Researcher: Which surface of the target, an HMA domain-containing protein from Gammaproteobacteria, does this antibody Fv cover?

The target: MAKVHLQLSGLTCGGCVNKVTQALMEVEGVESVEVSQTAADIEGSASLEDLIDAVEDAGYEAEKA

The starting Fv: VH: EVQLQQSGTVLARPGASVKMSCEASGYTDLRIVMHWVKQRPGQGLEWIGAISLHRGRTSYIQKFKGKAKLTAVTSTTSVYMELSSLTNEDSAVYYCTLSPAGEPMVYWGQGTLVTVSA VL: EIVLTQSPVTLSVTPGDSVSLSCRASRDVRNFVHWFQQTSHESPRLLIKYASESASGIPSRFSGSGSGTDFTLSINSVETEDFGMYFCQQAFYKPYTFGGGTKLEIK

Structure prediction before any mutation:
């Protein structure tokens, strides 16, 4: 099972963790996520590019840590 | 004001295919996911799958893989669902519903009734 | 697949009554439960998102609570337009799943 760790930025609101979590769970191949205001841990078969795209589509920033 | 307009009622025979549409207006951000939800008469709601307009990515519940095909046209903010090999079990109302990225199913279309009968 | 069990199946009340509708998930879905209302042949309408957040334009008489596996939708002082079906949805695991619904009907 592949794991991806992302550094997150732009999560300044109380509900931002929920939005990032939902955006990442929408990605095909994602099995589980753990999200904080500064980081995300994702398990599954989704590519790094797709995961970063999902966070950015939700209005936040992500990069591989 | 955001509105999702779905195509009209379909009467079909078993074995046929149907293609239904959903057009969003009043929403300009293409970072959205359009979901499709099935509701058979007197029954609950069943998630079929979704398409990301911006990225073109699709996902489906296992039983609809190969059965449903989702496509999108970003210039009109429209999505289409084609159901193939129709059976009586496909008789239902089909809703499209729009999720802004990172949000739940906020906006819903009026539904498309599909009736499959011999 | 996550099963959501809603109870009661039917709830008969008089306008002005306050009620609570239950949704129980078969596993921990954190706060990723949303509630929808479907009245009289209409499309579902989002009421509560992420267990407790009111959706835009929803009357304050609707509120939600819970986390993990047990979730509640509360309606304070039911109005005549509130009669219909209520569905919970979990959105933490794919496939997304809905509960079987609670019918709120006039007594």
């Amino acid at each position: 099972m592949a794991k991806v760790h992302l550094q997150l930025s732009g999560l300044t609101c109380g509900g931002c963790v929920n939005k990032v979590t939902q955006a990442l769970m929408e990605v095909e191949g994602v099995e589980s996520v753990e999200v904080s205001q500064t980081a995300a841990d994702i398990e599954g078969s989704a590519s790094l590019e797709d995961l970063i795209d999902a966070v950015e589509d939700a209005g936040y920033e992500a990069e591989k840590a | 004001e955001v509105q999702l307009q779905q195509s009209g009622t379909v009467l079909a025979r078993p074995g046929a295919s149907v293609k239904m549409s959903c057009e969003a207006s009043g929403y300009t951000d293409l970072r959205i996911v359009m979901h499709w939800v099935k509701q058979r008469p007197g029954q609950g709601l069943e998630w079929i799958g979704a398409i990301s307009l911006h990225r073109g990515r699709t996902s489906y519940i296992q039983k609809f893989k190969g059965k449903a095909k989702l496509t999108a046209v970003t210039s009109t903010t429209s999505v289409y669902m084609e159901l193939s090999s129709l059976t009586n079990e496909d008789s239902a109302v089909y809703y499209c519903t729009l999720s802004p990225a990172g949000e739940p199913m906020v906006y819903w279309g009026q539904g498309t009734l599909v009736t499959v009968s011999a | 697949e996550i099963v959501l069990t809603q109870s009661p199946v039917t709830l008969s009340v008089t306008p002005g009554d306050s009620v609570s509708l239950s949704c129980r998930a078969s596993r921990d879905v954190r706060n990723f439960v949303h509630w929808f209302q479907q009245t009289s042949h209409e499309s579902p309408r989002l009421l509560i998102k992420y267990a407790s957040e009111s959706a835009s334009g929803i009357p304050s008489r609707f509120s939600g609570s819970g986390s993990g596996t047990d979730f509640t939708l509360s309606i304070n002082s039911v109005e005549t337009e509130d009669f219909g079906m209520y569905f919970c949805q979990q959105a933490f695991y794919k496939p997304y799943t809905f509960g079987g619904g609670t019918k709120l009907e006039i007594k």

Modeller: Mainly two helices, one running through N18 to E26, the other carrying the acidic D50, D53 and D57. Numbering is sequential along each chain, not an antibody scheme. All structures and binding outcomes here are computed, and none comes from an assay.

Researcher: Heavy-chain A101, in CDR-H3, rests on target D57 and A58, while heavy-chain E103 pairs with target K19. Is binding worse or better with A101N and E103Q?

Modeller: Worse, by prediction. Both new residues only graze those partners. Losing the charge pair and snug packing probably costs binding.

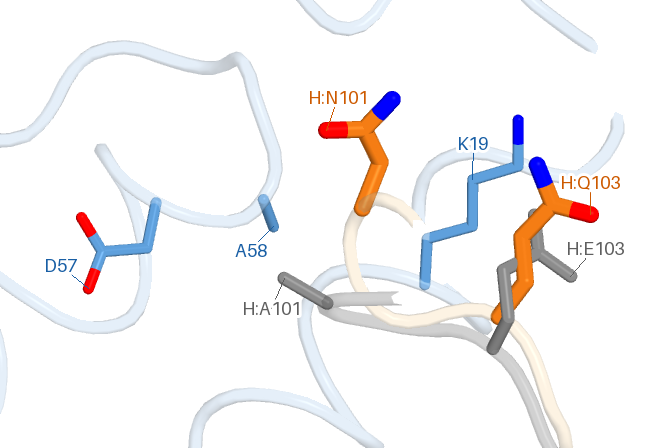
Heavy-chain A101N and E103Q by target K19, D57 and A58, with old side chains gray, new ones orange and target residues blue. Dashes in these pictures mark polar contacts in a single prediction; only those that persist from model to model count as bonds in the text.

Researcher: Light-chain N31 brushes target N18, and light-chain Y96 hydrogen-bonds to target Q22 and E26. Should I prioritize N31L with Y96L?

Modeller: No particular reason; predicted binding is about unchanged, so the start remains the incumbent. Light-chain L31 still brushes and L96 loses contact, but new hydrogen bonds to target Q22 from heavy-chain E103 and light-chain H34 may compensate.

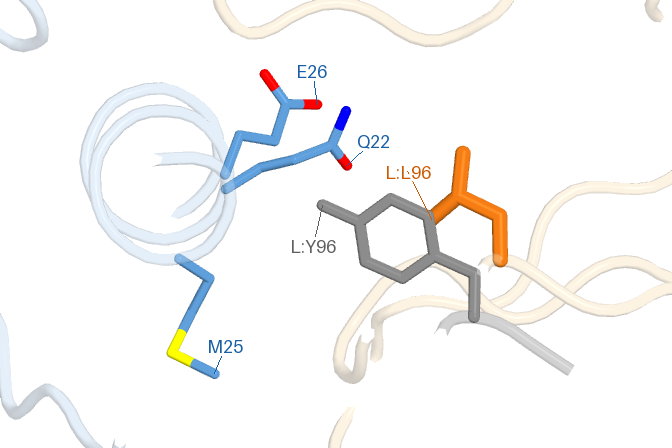
Light-chain Y96L by target Q22, M25 and E26.

Researcher: Heavy-chain G102 skims target K19, Q22 and A23, beside the E103 salt bridge. Do heavy-chain G102L and E103D favour binding or disfavour it?

Modeller: They strongly disfavour it in the prediction, and no reliable pose emerges. Leucine may crowd the helix, or aspartate may fall short of the lysine.

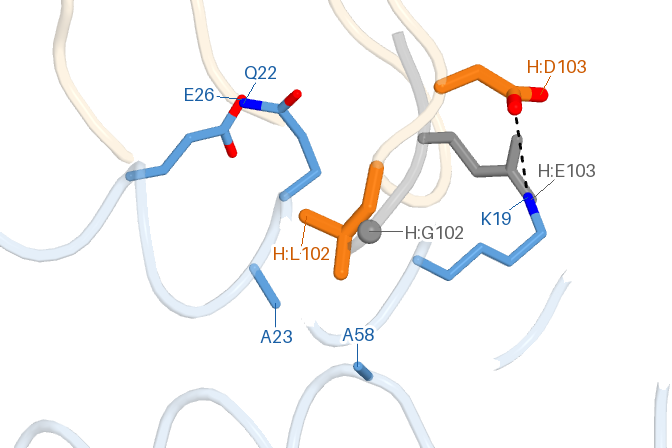
Heavy-chain G102L and E103D by target K19, Q22 and A23.

Researcher: Heavy-chain S52 has no lasting contact, and light-chain F92 lies against target T21. True or false: with S52H and F92I, the design no longer matches the incumbent.

Modeller: False; it is predicted to bind better and becomes the incumbent. Heavy-chain H52 grazes target E26, while light-chain I92 and Y93 settle on target M25. That hydrophobic fit may outweigh the salt bridges lost at target D50 and E34, though neither swap is isolated.

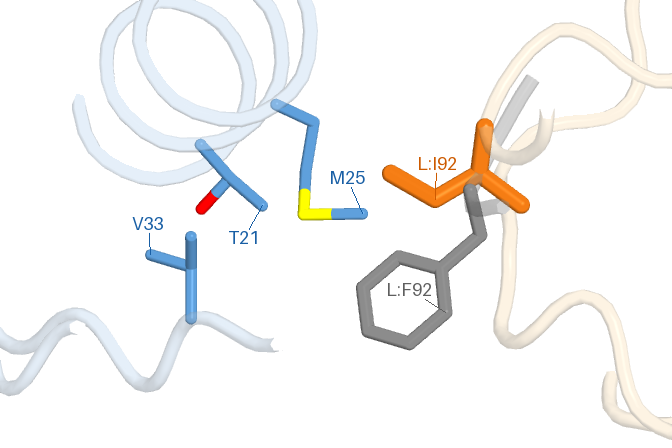
Light-chain F92I by target T21, M25 and V33.

Researcher: Light-chain F32 covers target T21 and Q22, and light-chain Y96 hydrogen-bonds to target E26. After F32P and Y96R, is binding more or less avid?

Modeller: Far less avid, the model suggests, with no credible pose. Arginine might seem to suit a glutamate, but the design gives up two aromatic rings, and proline may distort CDR-L1.

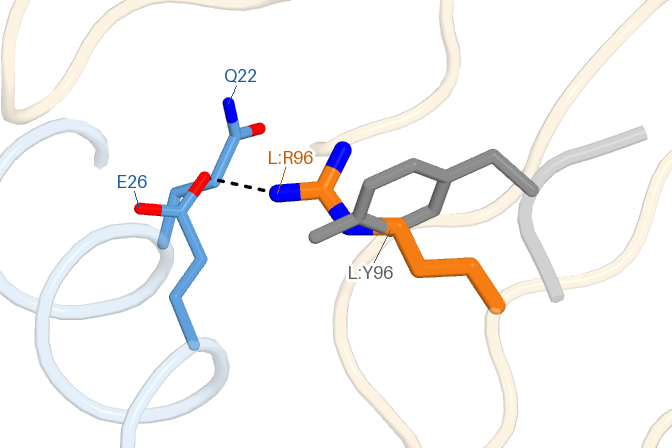
Light-chain Y96R by target Q22 and E26.

Researcher: Heavy-chain R31 touches target E56 and D57, and heavy-chain H52 grazes target E26. Light-chain F32 and A91 both meet target Q22. Would I regret ordering heavy-chain R31K and H52Y with light-chain F32S and A91G?

Modeller: Probably; predicted binding is much worse, and the pose is uncertain. Losing the light-chain F32 ring again is suspicious, but any of these swaps could be responsible.

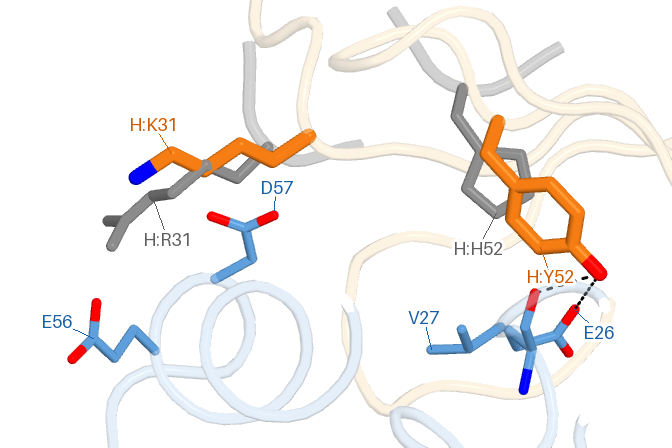
Heavy-chain R31K and H52Y by target E26, E56 and D57.

Researcher: Heavy-chain A101 still sits on target D57 and A58, and heavy-chain V106 has no stable contact. Worse or better with A101V and V106G?

Modeller: Better, as modelled, and both carry forward. Heavy-chain V101 keeps the same partners and perhaps fills the space more fully. Heavy-chain G106 stays off the target, though it could help by altering the loop.

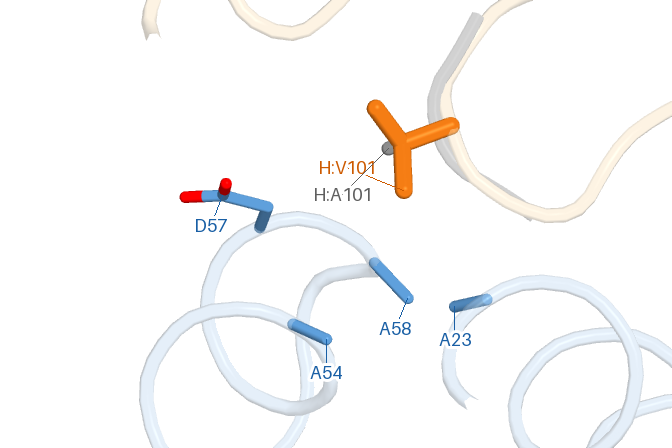
Heavy-chain A101V by target A23, A54, D57 and A58.

Researcher: Heavy-chain G102 skims the first helix, and light-chain R30 hydrogen-bonds to the backbone of target V33. Should I prioritize G102D with R30P?

Modeller: No; expected binding falls steeply, with no dependable pose. Aspartate may not fit where glycine does, and proline cannot donate that hydrogen bond.

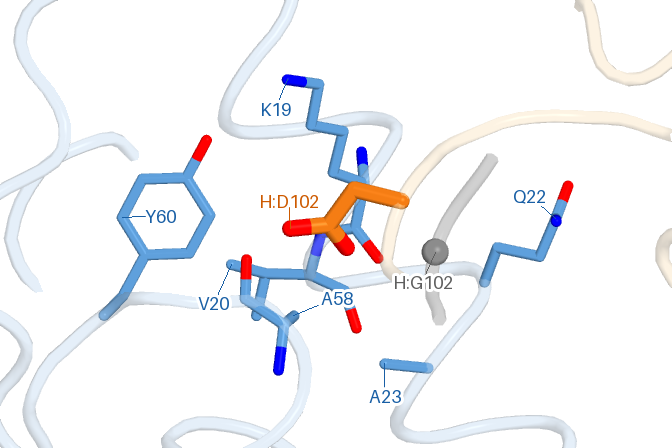
Heavy-chain G102D laid onto the earlier design's pose, by target K19, Q22 and A23.

Researcher: Heavy-chain V33 grazes target E26, and light-chain Y50 leans on target N18. Do V33A and Y50N favour binding or disfavour it?

Modeller: Neither, by prediction, so the incumbent stays. Heavy-chain A33 loses touch and light-chain N50 only brushes target N18 and Q22. Light-chain R30 regains its salt bridge to target E34, possibly offsetting the lost packing.

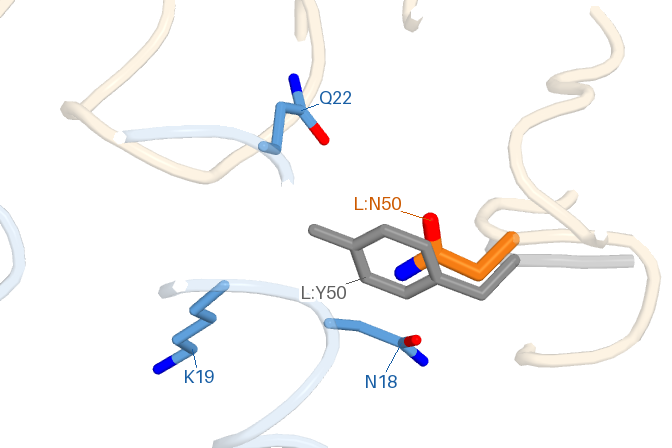
Light-chain Y50N by target N18, K19 and Q22.

Researcher: Heavy-chain G102 and E103 lie along target K19 and Q22. Light-chain Y50 meets target N18, and light-chain Y96 now just grazes target E26. True or false: heavy-chain G102V and E103P with light-chain Y50Q and Y96K weaken binding.

Modeller: True; it is predicted to be far weaker, with no convincing pose. Both light-chain positions have tolerated other swaps, so I suspect CDR-H3, which loses its glycine and its acid, though the lysine could also hurt.

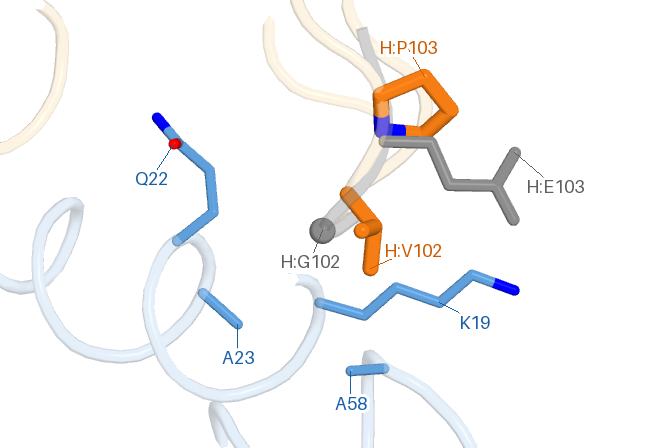
Heavy-chain G102V and E103P by target K19, Q22, A23 and A58.

Researcher: Heavy-chain R55 forms salt bridges with target D53 and D57, and heavy-chain G102 skims the other helix. More or less avid after R55Y and G102N?

Modeller: Much less, computationally, and the model cannot place the Fv with confidence. Tyrosine lacks the charge to pair with those acids, and asparagine may be too bulky.

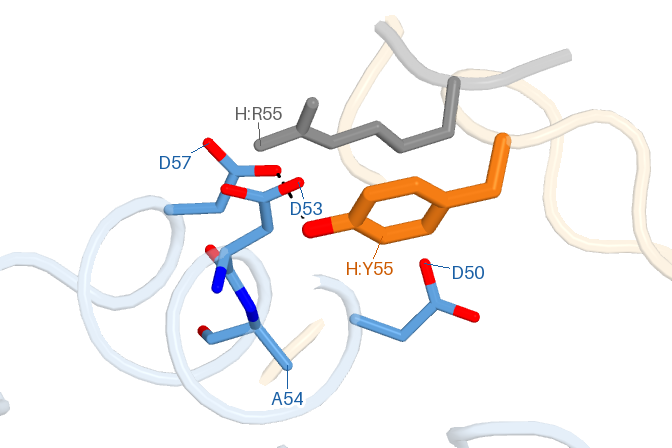
Heavy-chain R55Y by target D50, D53, A54 and D57.

Researcher: Heavy-chain V101 rests on target D57 and A58, and light-chain E53 hydrogen-bonds to target N18. Is V101P with E53T something I'd regret?

Modeller: Probably; modelled binding gets worse. Proline keeps the packing, but threonine loses the hydrogen bond. That loss or a stiffer loop may outweigh the salt bridges regained at target D50 and E34.

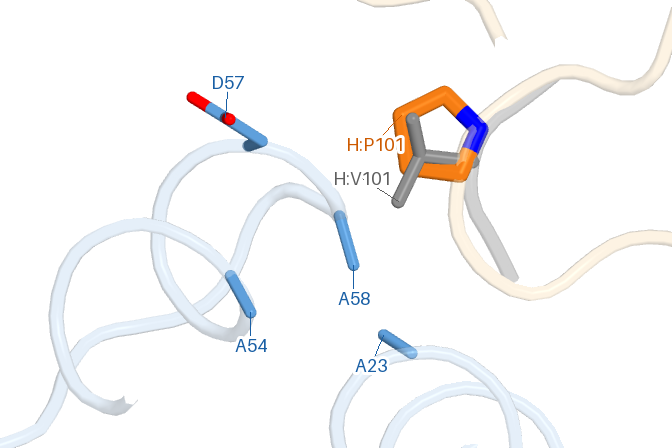
Heavy-chain V101P by target A23, A54, D57 and A58.

Researcher: With heavy-chain G102 skimming target K19 and light-chain Y50 on target N18, is binding worse or better with G102S and Y50P?

Modeller: Far worse, by prediction. Heavy-chain S102 presses on target K19, which loses its packing with heavy-chain E103, and light-chain P50 hardly reaches target N18. Hydrogen bonds to target N18 and E56 also go. Even serine may be too large, though proline could share the blame.

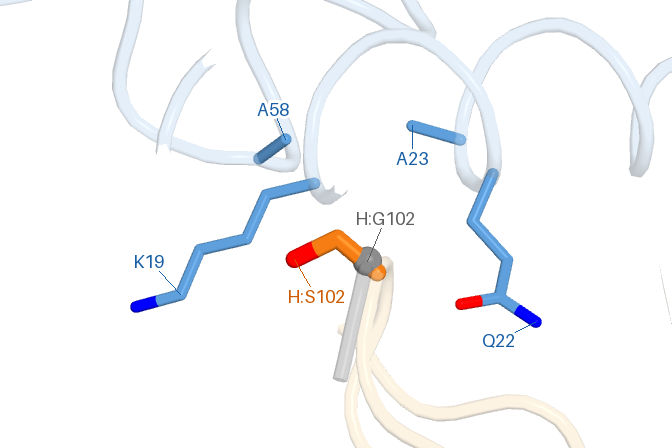
Heavy-chain G102S by target K19, Q22, A23 and A58.

Researcher: Heavy-chain T28 has no steady partner, while heavy-chain V33 and H54 graze target E26 and D57 respectively. Light-chain K94 lies on target E26, bonding to its backbone. Should I prioritize heavy-chain T28P, V33F and H54R with light-chain K94R?

Modeller: Yes; predicted binding rises, making this the incumbent. Heavy-chain R54 forms a salt bridge with target D57. Target E26 gains packing from heavy-chain F33 and a hydrogen bond from the heavy-chain G102 backbone. Light-chain R94 only grazes it, and heavy-chain P28 stays clear. The added charge pair and ring plausibly help, but the credit can't be divided.

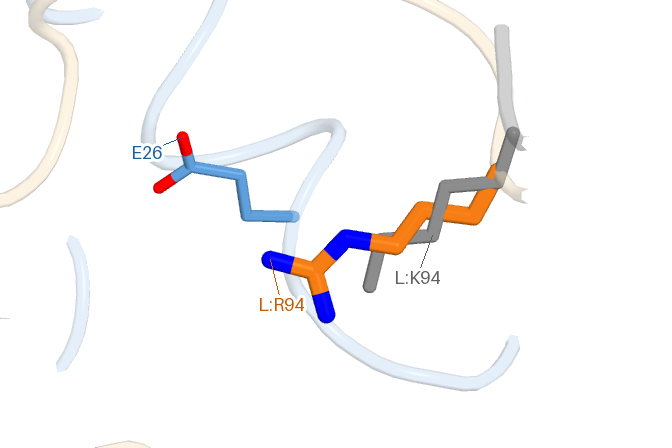
Light-chain K94R by target E26.

Researcher: Heavy-chain R55 still bridges target D53 and D57, and light-chain R30 bonds to the target V33 backbone. Do R55P and R30Y favour binding or disfavour it?

Modeller: They disfavour it in the model. Neither replacement holds a contact, and heavy-chain H52 loses a hydrogen bond to target D57. Removing positive charge opposite an acidic surface is a likely cause.

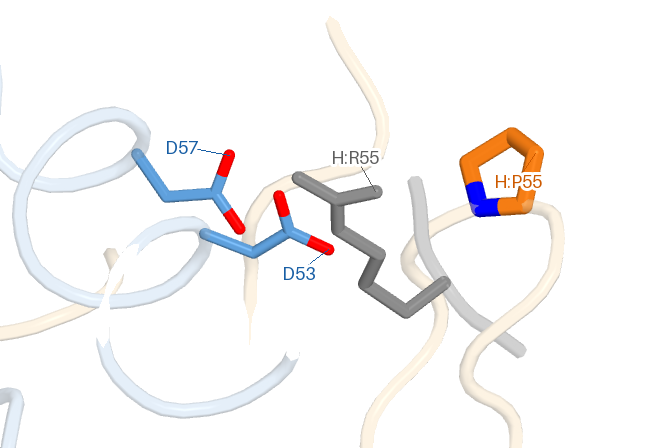
Heavy-chain R55P by target D53 and D57.

Researcher: The heavy-chain G102 backbone now bonds to target E26, and light-chain R30 reaches target V33. True or false: with G102P and R30H, the design falls short of the incumbent.

Modeller: True; predicted binding is far poorer, without a trustworthy pose. Proline adds bulk and has no backbone NH to donate, while histidine lacks arginine's reach.

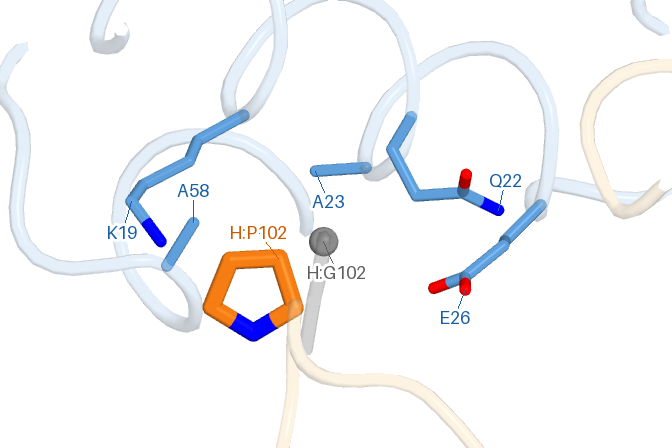
Heavy-chain G102P by target K19, Q22, A23 and E26.

Researcher: Which design is best overall?

Modeller: The one carrying heavy-chain T28P, V33F, S52H, H54R, A101V and V106G with light-chain F92I and K94R. It is predicted to bind far better than the start, with a confidently modelled interface.

Its sequence: VH: EVQLQQSGTVLARPGASVKMSCEASGYPDLRIFMHWVKQRPGQGLEWIGAIHLRRGRTSYIQKFKGKAKLTAVTSTTSVYMELSSLTNEDSAVYYCTLSPVGEPMGYWGQGTLVTVSA VL: EIVLTQSPVTLSVTPGDSVSLSCRASRDVRNFVHWFQQTSHESPRLLIKYASESASGIPSRFSGSGSGTDFTLSINSVETEDFGMYFCQQAIYRPYTFGGGTKLEIK

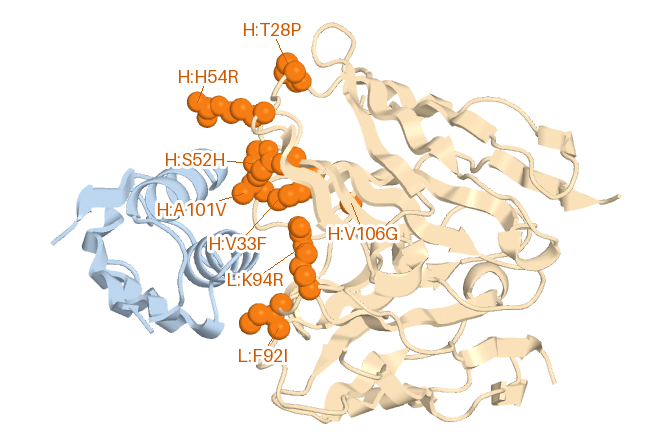
The final complex, with the target pale blue, the binder pale orange and changed side chains as orange spheres.

Researcher: So what does this target want?

Modeller: The predictions favour positive charge facing target D50, D53 and D57, supplied by heavy-chain R54, R55 and R57. In CDR-H3 they favour a compact hydrophobic residue at 101 against target A23, D57 and A58, glycine at 102, and glutamate at 103 for target K19. Along the first helix, they favour rings at light-chain 32 for target T21 and Q22 and at heavy-chain 33 for target E26, plus hydrophobic light-chain I92 and Y93 for target M25. Light-chain R30 and E53 add hydrogen bonds at the edge.

Avoid any side chain at heavy-chain 102, since every design with one fares far worse. Be wary too of replacing heavy-chain R55 or E103, or light-chain R30 or F32, and of putting a positive charge at light-chain 96. The swaps always come in combination, so each preference is an inference.